Client: A tyrosine on one strand of the target, a cystatin domain-containing protein, meets three residues of my nanobody at once.

The target is: MSLPTIFSPFFLQVKPQLESRENETYNIFTAIIYRTQVVAGINYFIKVQSSDNEYIHLRIFQALPQENQDPSLTDYQTGKTRDDPLVYF

The starting nanobody is: QVQLVESGGGLVQPGGSLRLSCAASGFAFINYPMNWVRQPPGKGLEWVSGIFAFVDMSTYADSVEGRFTIIRDNDKKMVYLQMTSLKTEDTAVYYCAKDDGYEHDLEKGKPSIDSEGQGTQVTVSS

This is the structural model for those sequences.
């Protein structure tokens, strides 16, 4: 299946958080690349295309199931290109 | 020591169905996303499907979406790949893999995953 649907549940929570912090509206918000990192929960690091030539790296934290918490945007890096590597931050 | 043992492969005709199994041991299975990758004859590994830990989310390569279903059973430490509507292009050795933070390129479908173990051969041919 195509790019945007895998993270739709996360993006319902996270996209507004990013838009608020950046004072922006993103009409494109497509996951391109992701990695996971097992912690006390999971960090999702996601490269998102936000316009034709603009990419943002997100760090989204999902707590363990028993904590029953929504995913949250814990950090991000703007000004990325398609080829910038998705490294942990 | 991490062990992943794949089984359930075989010879099927185009349009047929097959279910692959992966028995996992040696790590905290429920904490890790899991993937299926495959190696077609004479080609490199290609990513097929993934299933996340903790959330009910699964991912599929475009070439298999709608035909394959990945399933995990945390109690049995098993991952399955239910394959339907098989095509000759699905012929490959199939491997399951623990996701240790592999990079998943959703546009290109090329995860940075090395194969482990022997895998299970799927051959789709009339």

How should I judge changes around that site?

Consultant: That is target Tyr34, touched by binder Phe52, His104 and Leu106, numbering sequentially rather than by antibody convention. Changes are always in the binder, and their contact partners are in the target. Compare each variant with the reference, the best design so far. All structures and outcomes here are computed, not measured, and may be mistaken.

Client: His104 lies against target Tyr34, bonding backbone to backbone, while Glu107 touches Ile32 and forms a salt bridge with Arg82. Does His104Phe+Glu107Arg enhance binding?

Consultant: No, predicted binding falls sharply, and no reliable pose emerges. Placing a positive charge beside Arg82 may contribute, though the two changes are not separated.

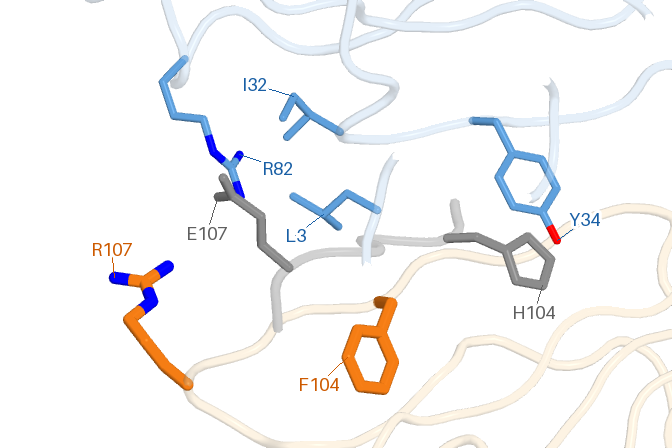
His104Phe+Glu107Arg is overlaid on the reference pose, with old side chains gray, new ones orange, and target Leu3, Ile32, Tyr34 and Arg82 blue. Each close-up shows one of several predicted models, with close polar atoms joined by dashes; the discussion ignores those that don't recur across predictions.

Client: Phe52 touches target Phe7, Tyr34 and Tyr44, and Phe54 covers Gly41, Ile42, Leu64 and Pro65. What does Phe52Trp+Phe54His do to affinity?

Consultant: It greatly reduces predicted affinity, leaving the placement uncertain. Tryptophan may crowd its aromatic neighbours, or histidine may be too polar for its patch.

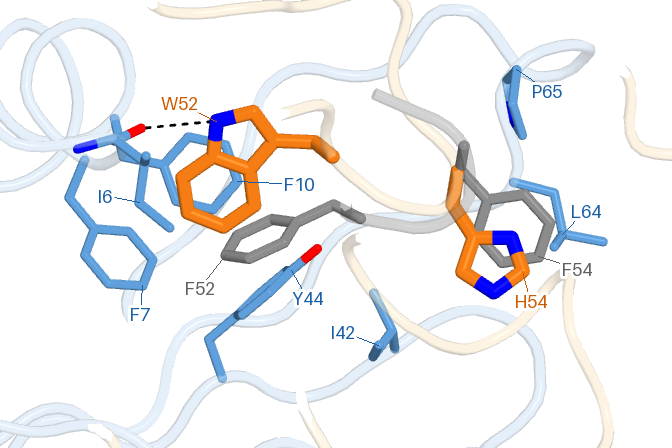
Phe52Trp+Phe54His is shown with target Phe7, Ile42, Tyr44 and Pro65.

Client: Gly101 hydrogen-bonds through its backbone to target Arg35, and His104 pairs with Tyr34. How does Gly101Met+His104Phe fare against the reference?

Consultant: Far worse in the prediction, with no dependable structure. The loop may need glycine's flexibility, histidine's polarity, or both.

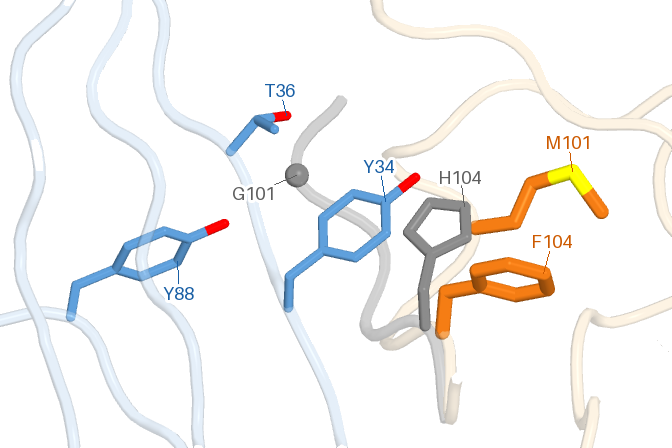
Gly101Met+His104Phe appears beside target Tyr34, Thr36 and Tyr88.

Client: Phe54 covers the patch around target Ile42, and Glu107 reaches Arg82. Would Phe54Asn+Glu107Asp leave binding unaffected?

Consultant: No, binding is expected to drop steeply. The new contacts are unresolved, but asparagine offers little hydrophobic surface, and the shorter aspartate may keep the charge without the reach.

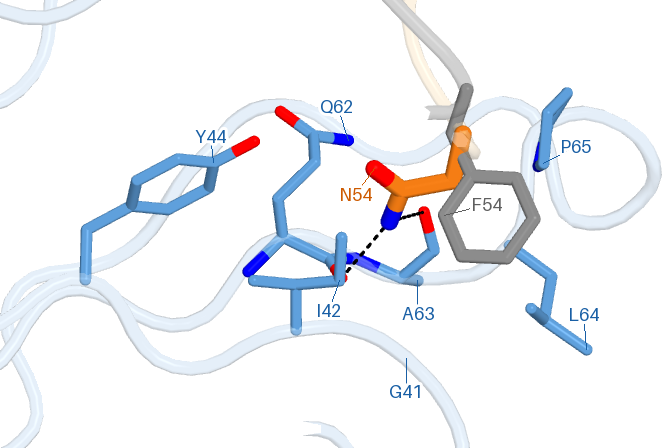
Phe54Asn is shown among target Gly41, Ile42, Leu64 and Pro65.

Client: Phe52 sits among target Phe7, Tyr34 and Tyr44. True or false: Phe52Leu binds less well than the reference.

Consultant: False; it is predicted to bind about as well, and the reference stays. Leu52 touches Ile6 and Tyr44. Binder Met57 gains Pro9, while binder Asp62 loses its hydrogen bond to Met1. A hydrophobic side chain without a ring apparently suffices.

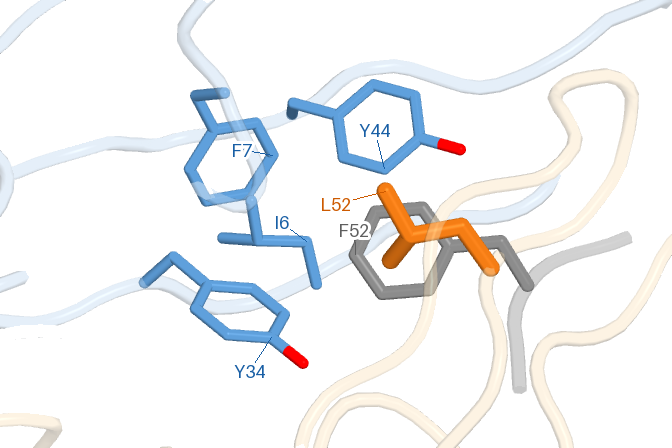
Phe52Leu is drawn with target Ile6, Phe7, Tyr34 and Tyr44.

Client: Asn31 only grazes target Val38 and Ile42, while Phe52 occupies that aromatic cluster. Does Asn31Tyr+Phe52Tyr enhance binding?

Consultant: No, modelled binding is much weaker, without a trustworthy pose. Burying a hydroxyl at 52 could be costly, though added bulk at 31 could also matter.

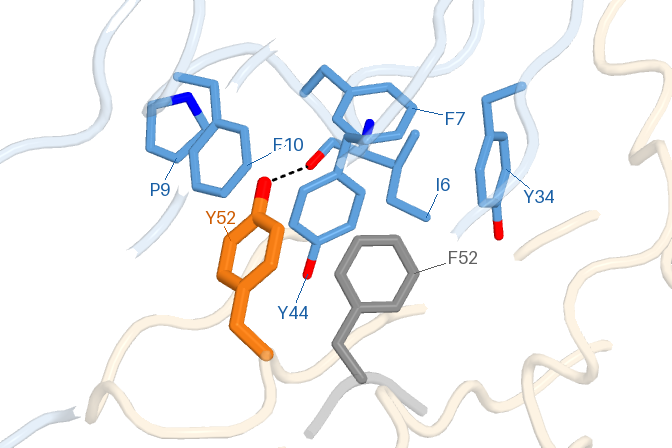
Phe52Tyr appears with target Phe7, Phe10, Tyr34 and Tyr44.

Client: Asp105 touches target Ile33 and forms a salt bridge with Arg82, while Asn31 skims Val38. What does Asn31Leu+Asp105Phe do to affinity?

Consultant: Computed affinity drops greatly. The complex is too uncertain to read, but losing the charge pair is a plausible cause.

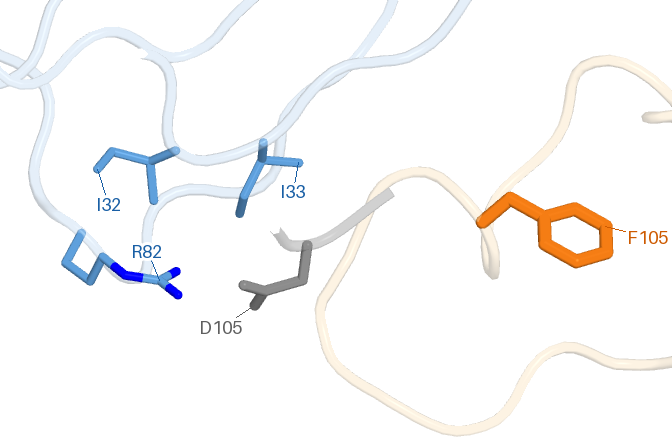
Asp105Phe is overlaid on the reference pose beside target Ile32, Ile33 and Arg82.

Client: Glu107 meets target Ile32 and Arg82. How does Glu107Ser alone compare with the reference?

Consultant: It is predicted to fare worse, with no settled placement. This single change suggests that glutamate's charge, length or both are useful here.

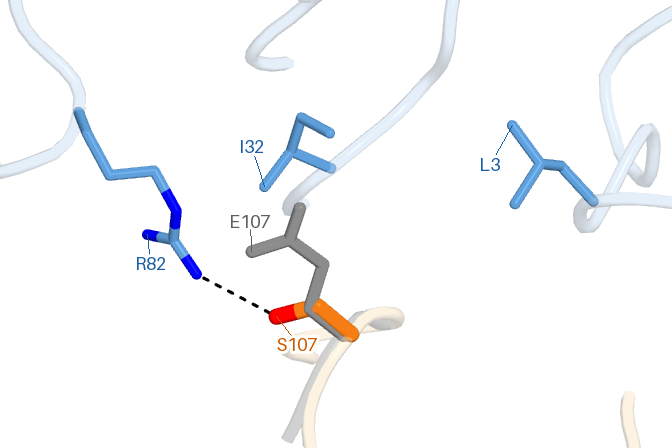
Glu107Ser is shown with target Leu3, Ile32 and Arg82.

Client: Glu103 rests against target Ile33 and Arg35, and His104 against Tyr34. Would Glu103Trp+His104Ile leave binding unaffected?

Consultant: No, predicted binding drops heavily, and the geometry is unclear. Tryptophan may be too bulky, or branched isoleucine may fit poorly against Tyr34.

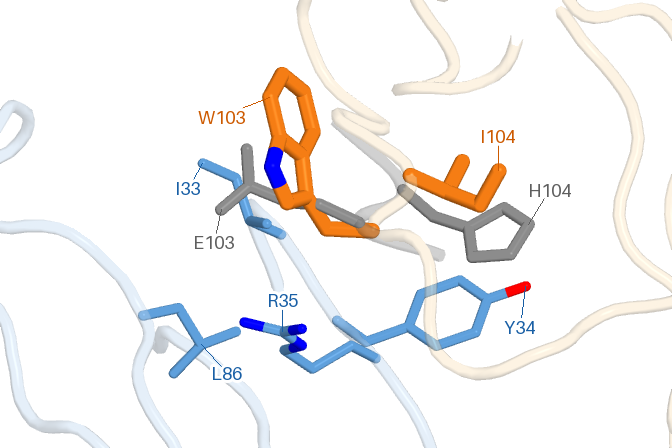
Glu103Trp+His104Ile appears with target Ile33, Tyr34, Arg35 and Leu86.

Client: Phe54 contacts the target's Ile42 patch, and Glu107 pairs with Arg82. True or false: Phe54Tyr+Glu107Arg binds less well than the reference.

Consultant: True, it is expected to bind less well. No pose is convincing, so repulsion from Arg82 and an awkward hydroxyl at 54 remain possibilities.

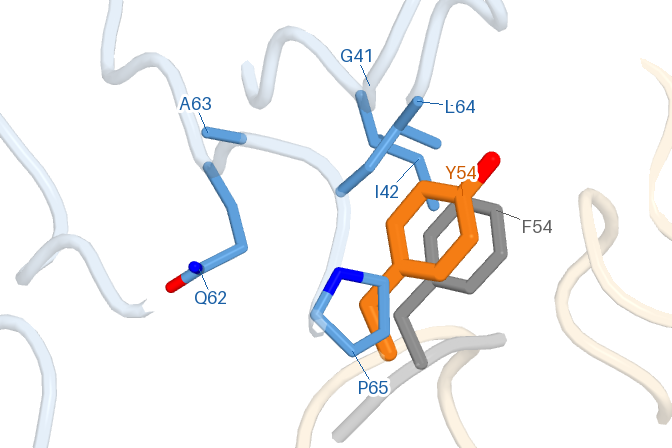
Phe54Tyr is drawn beside target Ile42, Gln62, Leu64 and Pro65.

Client: Pro33 touches target Thr36, and Val55 touches Gln62. Does Pro33Ser+Val55Tyr enhance binding?

Consultant: No, it greatly reduces predicted binding and leaves the docking in doubt. Serine may loosen a loop that proline stiffens, or tyrosine may lack room.

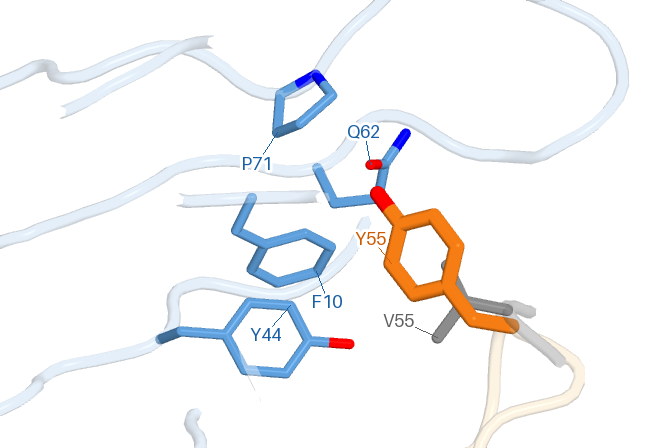
Val55Tyr is overlaid on the reference pose near target Phe10, Tyr44, Gln62 and Pro71.

Client: The backbones of Gly101 and His104 bond to target Arg35 and Tyr34, respectively. What does Gly101Asn+His104Trp do to affinity?

Consultant: It lowers modelled affinity sharply. Contacts cannot be assigned, but enlarging both residues could keep the backbones apart.

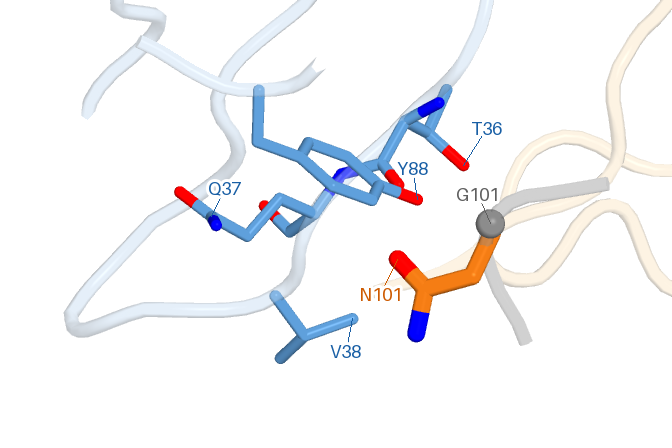
Gly101Asn is shown with target Thr36, Gln37, Val38 and Tyr88.

Client: Leu106 nestles among target Leu3, Ala31, Ile32 and Tyr34, with a backbone bond to Ile32, while Asn31 brushes Val38. How does Asn31Gln+Leu106Asp fare?

Consultant: Far worse by prediction, without a credible pose. The likelier cause is the charge at 106, since aspartate gives up water reluctantly in hydrophobic surroundings, but that change is not isolated.

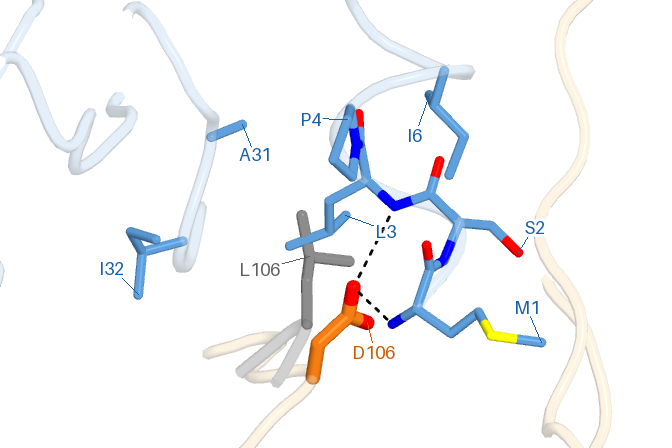
Leu106Asp appears among target Leu3, Ile6, Ala31 and Ile32.

Client: Ala53 scarcely reaches target Tyr44, and Asp105 meets Ile33 and Arg82. Would Ala53Phe+Asp105Gln leave binding unaffected?

Consultant: No, a large loss is predicted, and the arrangement is uncertain. Neutral glutamine cannot form the salt bridge, and phenylalanine might crowd Tyr44.

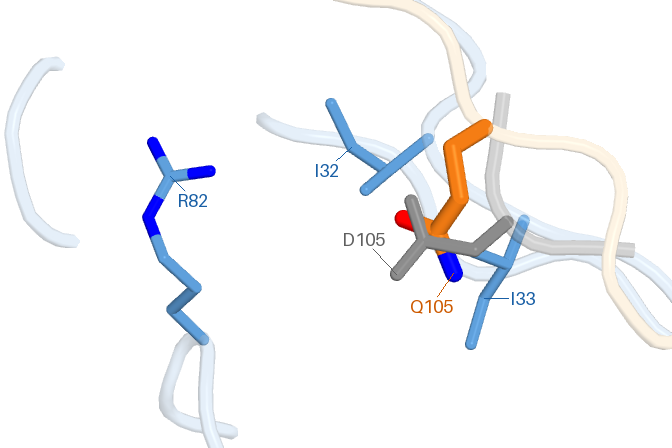
Asp105Gln is drawn with target Ile32, Ile33 and Arg82.

Client: Phe54 lies over target Ile42 and its neighbours, and Gly101 bonds to Arg35. True or false: Phe54Ile+Gly101Ser binds less well than the reference.

Consultant: True, far less well in the prediction, with no clear pose. Isoleucine remains hydrophobic, so its shape or the loss of glycine may be responsible.

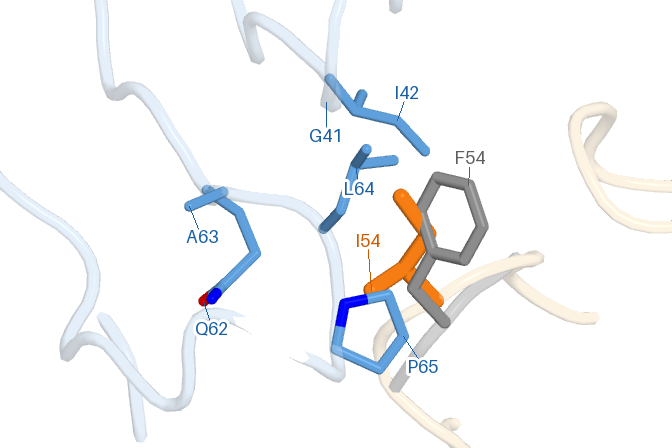
Phe54Ile is overlaid on the reference pose by target Gly41, Ile42, Leu64 and Pro65.

Client: Glu103 lies against target Ile33 and Arg35. Does Glu103Leu enhance binding?

Consultant: Yes, it enhances predicted binding and becomes the reference. Leu103 touches Arg35 and Leu86. Glutamate shows no salt bridge to that arginine, so this spot probably rewards nonpolar packing against Leu86 and the arginine's hydrocarbon stem.

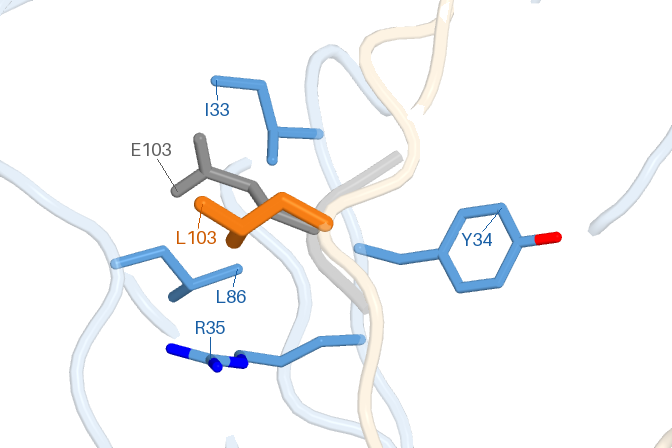
Glu103Leu is shown with target Ile33, Tyr34, Arg35 and Leu86.

Client: Binder Tyr32 contacts target Val38, and Tyr102 only brushes Tyr34 and Arg35. What does Tyr32Phe+Tyr102Trp do to affinity?

Consultant: It raises predicted affinity, and both changes join Leu103 in the reference. Phe32 still meets Val38, and Trp102 remains marginal. Target Phe7 gains binder Leu106 and loses binder Met57. These contacts do not clearly explain the gain or assign it to either change.

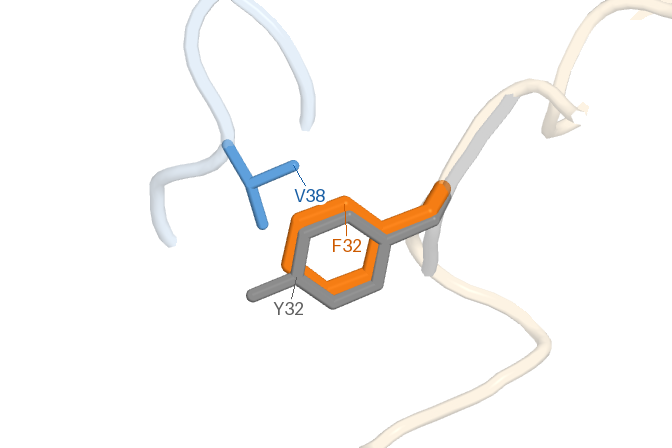
Tyr32Phe appears beside target Val38.

Client: Phe54 covers target Gly41, Ile42, Leu64 and Pro65, and Leu103 meets Arg35 and Leu86. How does Phe54Leu+Leu103Glu fare?

Consultant: It is predicted to fare worse, so the reference stays. Leu54 keeps the same partners, while Glu103 trades Leu86 for Ile33. Target Phe7 switches back to binder Met57, and binder Asp105 gains a salt bridge to Arg82. Undoing the favorable leucine at 103 is the likely cost.

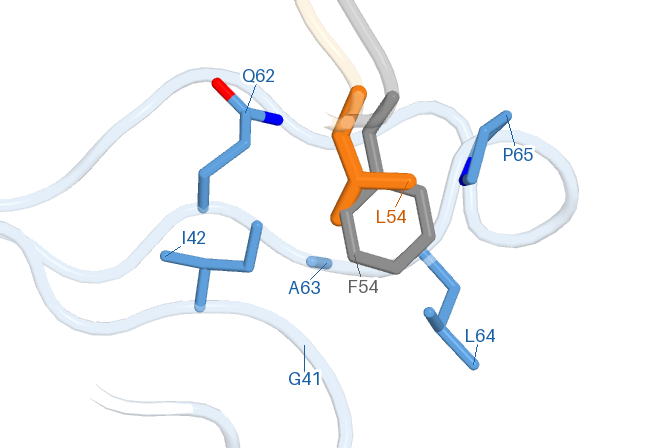
Phe54Leu is drawn with target Gly41, Ile42, Leu64 and Pro65.

Client: Phe54 covers that same patch, and Trp102 grazes target Tyr34 and Arg35. Would Phe54Leu+Trp102Gly leave binding unaffected?

Consultant: No, predicted binding rises, making this the reference. Leu54 keeps Gly41, Ile42 and Pro65 but loses Leu64, and Gly102 makes little contact. Target Tyr44 gains a hydrogen bond from the binder's Ala53 backbone and packing from Val55. Binder Phe52 trades Phe7 for Phe10, while binder Met57 and Thr59 leave Ile6. Smaller side chains may let the loops settle differently, though neither change can take sole credit.

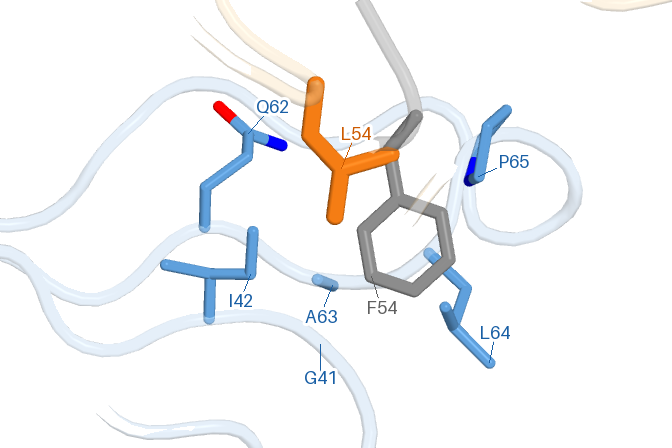
Phe54Leu is shown near target Ile42, Gln62, Leu64 and Pro65.

Client: Which design is best overall?

Consultant: That one, carrying Tyr32Phe+Phe54Leu+Tyr102Gly+Glu103Leu relative to the start. It is predicted to bind far better than the start, with a confidently modelled interface.

Its sequence is: QVQLVESGGGLVQPGGSLRLSCAASGFAFINFPMNWVRQPPGKGLEWVSGIFALVDMSTYADSVEGRFTIIRDNDKKMVYLQMTSLKTEDTAVYYCAKDDGGLHDLEKGKPSIDSEGQGTQVTVSS

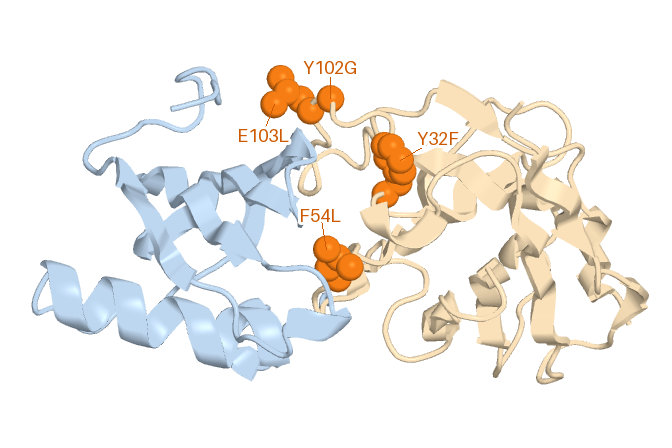
The whole final complex shows the target in pale blue and the binder in pale orange, with side chains that differ from the start as orange spheres.

Client: What does this target want from a binder?

Consultant: The predictions favor a loop that pairs backbone to backbone with the target strand from Ile32 to Thr36, through binder Gly101, His104, Leu106 and Glu107. Along it, they favor leucine at 103 against Arg35 and Leu86, a hydrophobic residue at 106 beside Tyr34, and acids at 105 and 107 facing Arg82. Single changes support the choices at 103 and 107; the others rest on contacts and paired changes.

Elsewhere they favor nonpolar side chains: phenylalanine or leucine at 52 against target Tyr44, phenylalanine at 32 against Val38, and leucine at 54 over Ile42 and Pro65 when accompanied by glycine at 102. They disfavor variants that remove either acid, put charge at 106, add polarity at 52 or 54, or replace Gly101 or His104, although most of those warnings come from changes made together.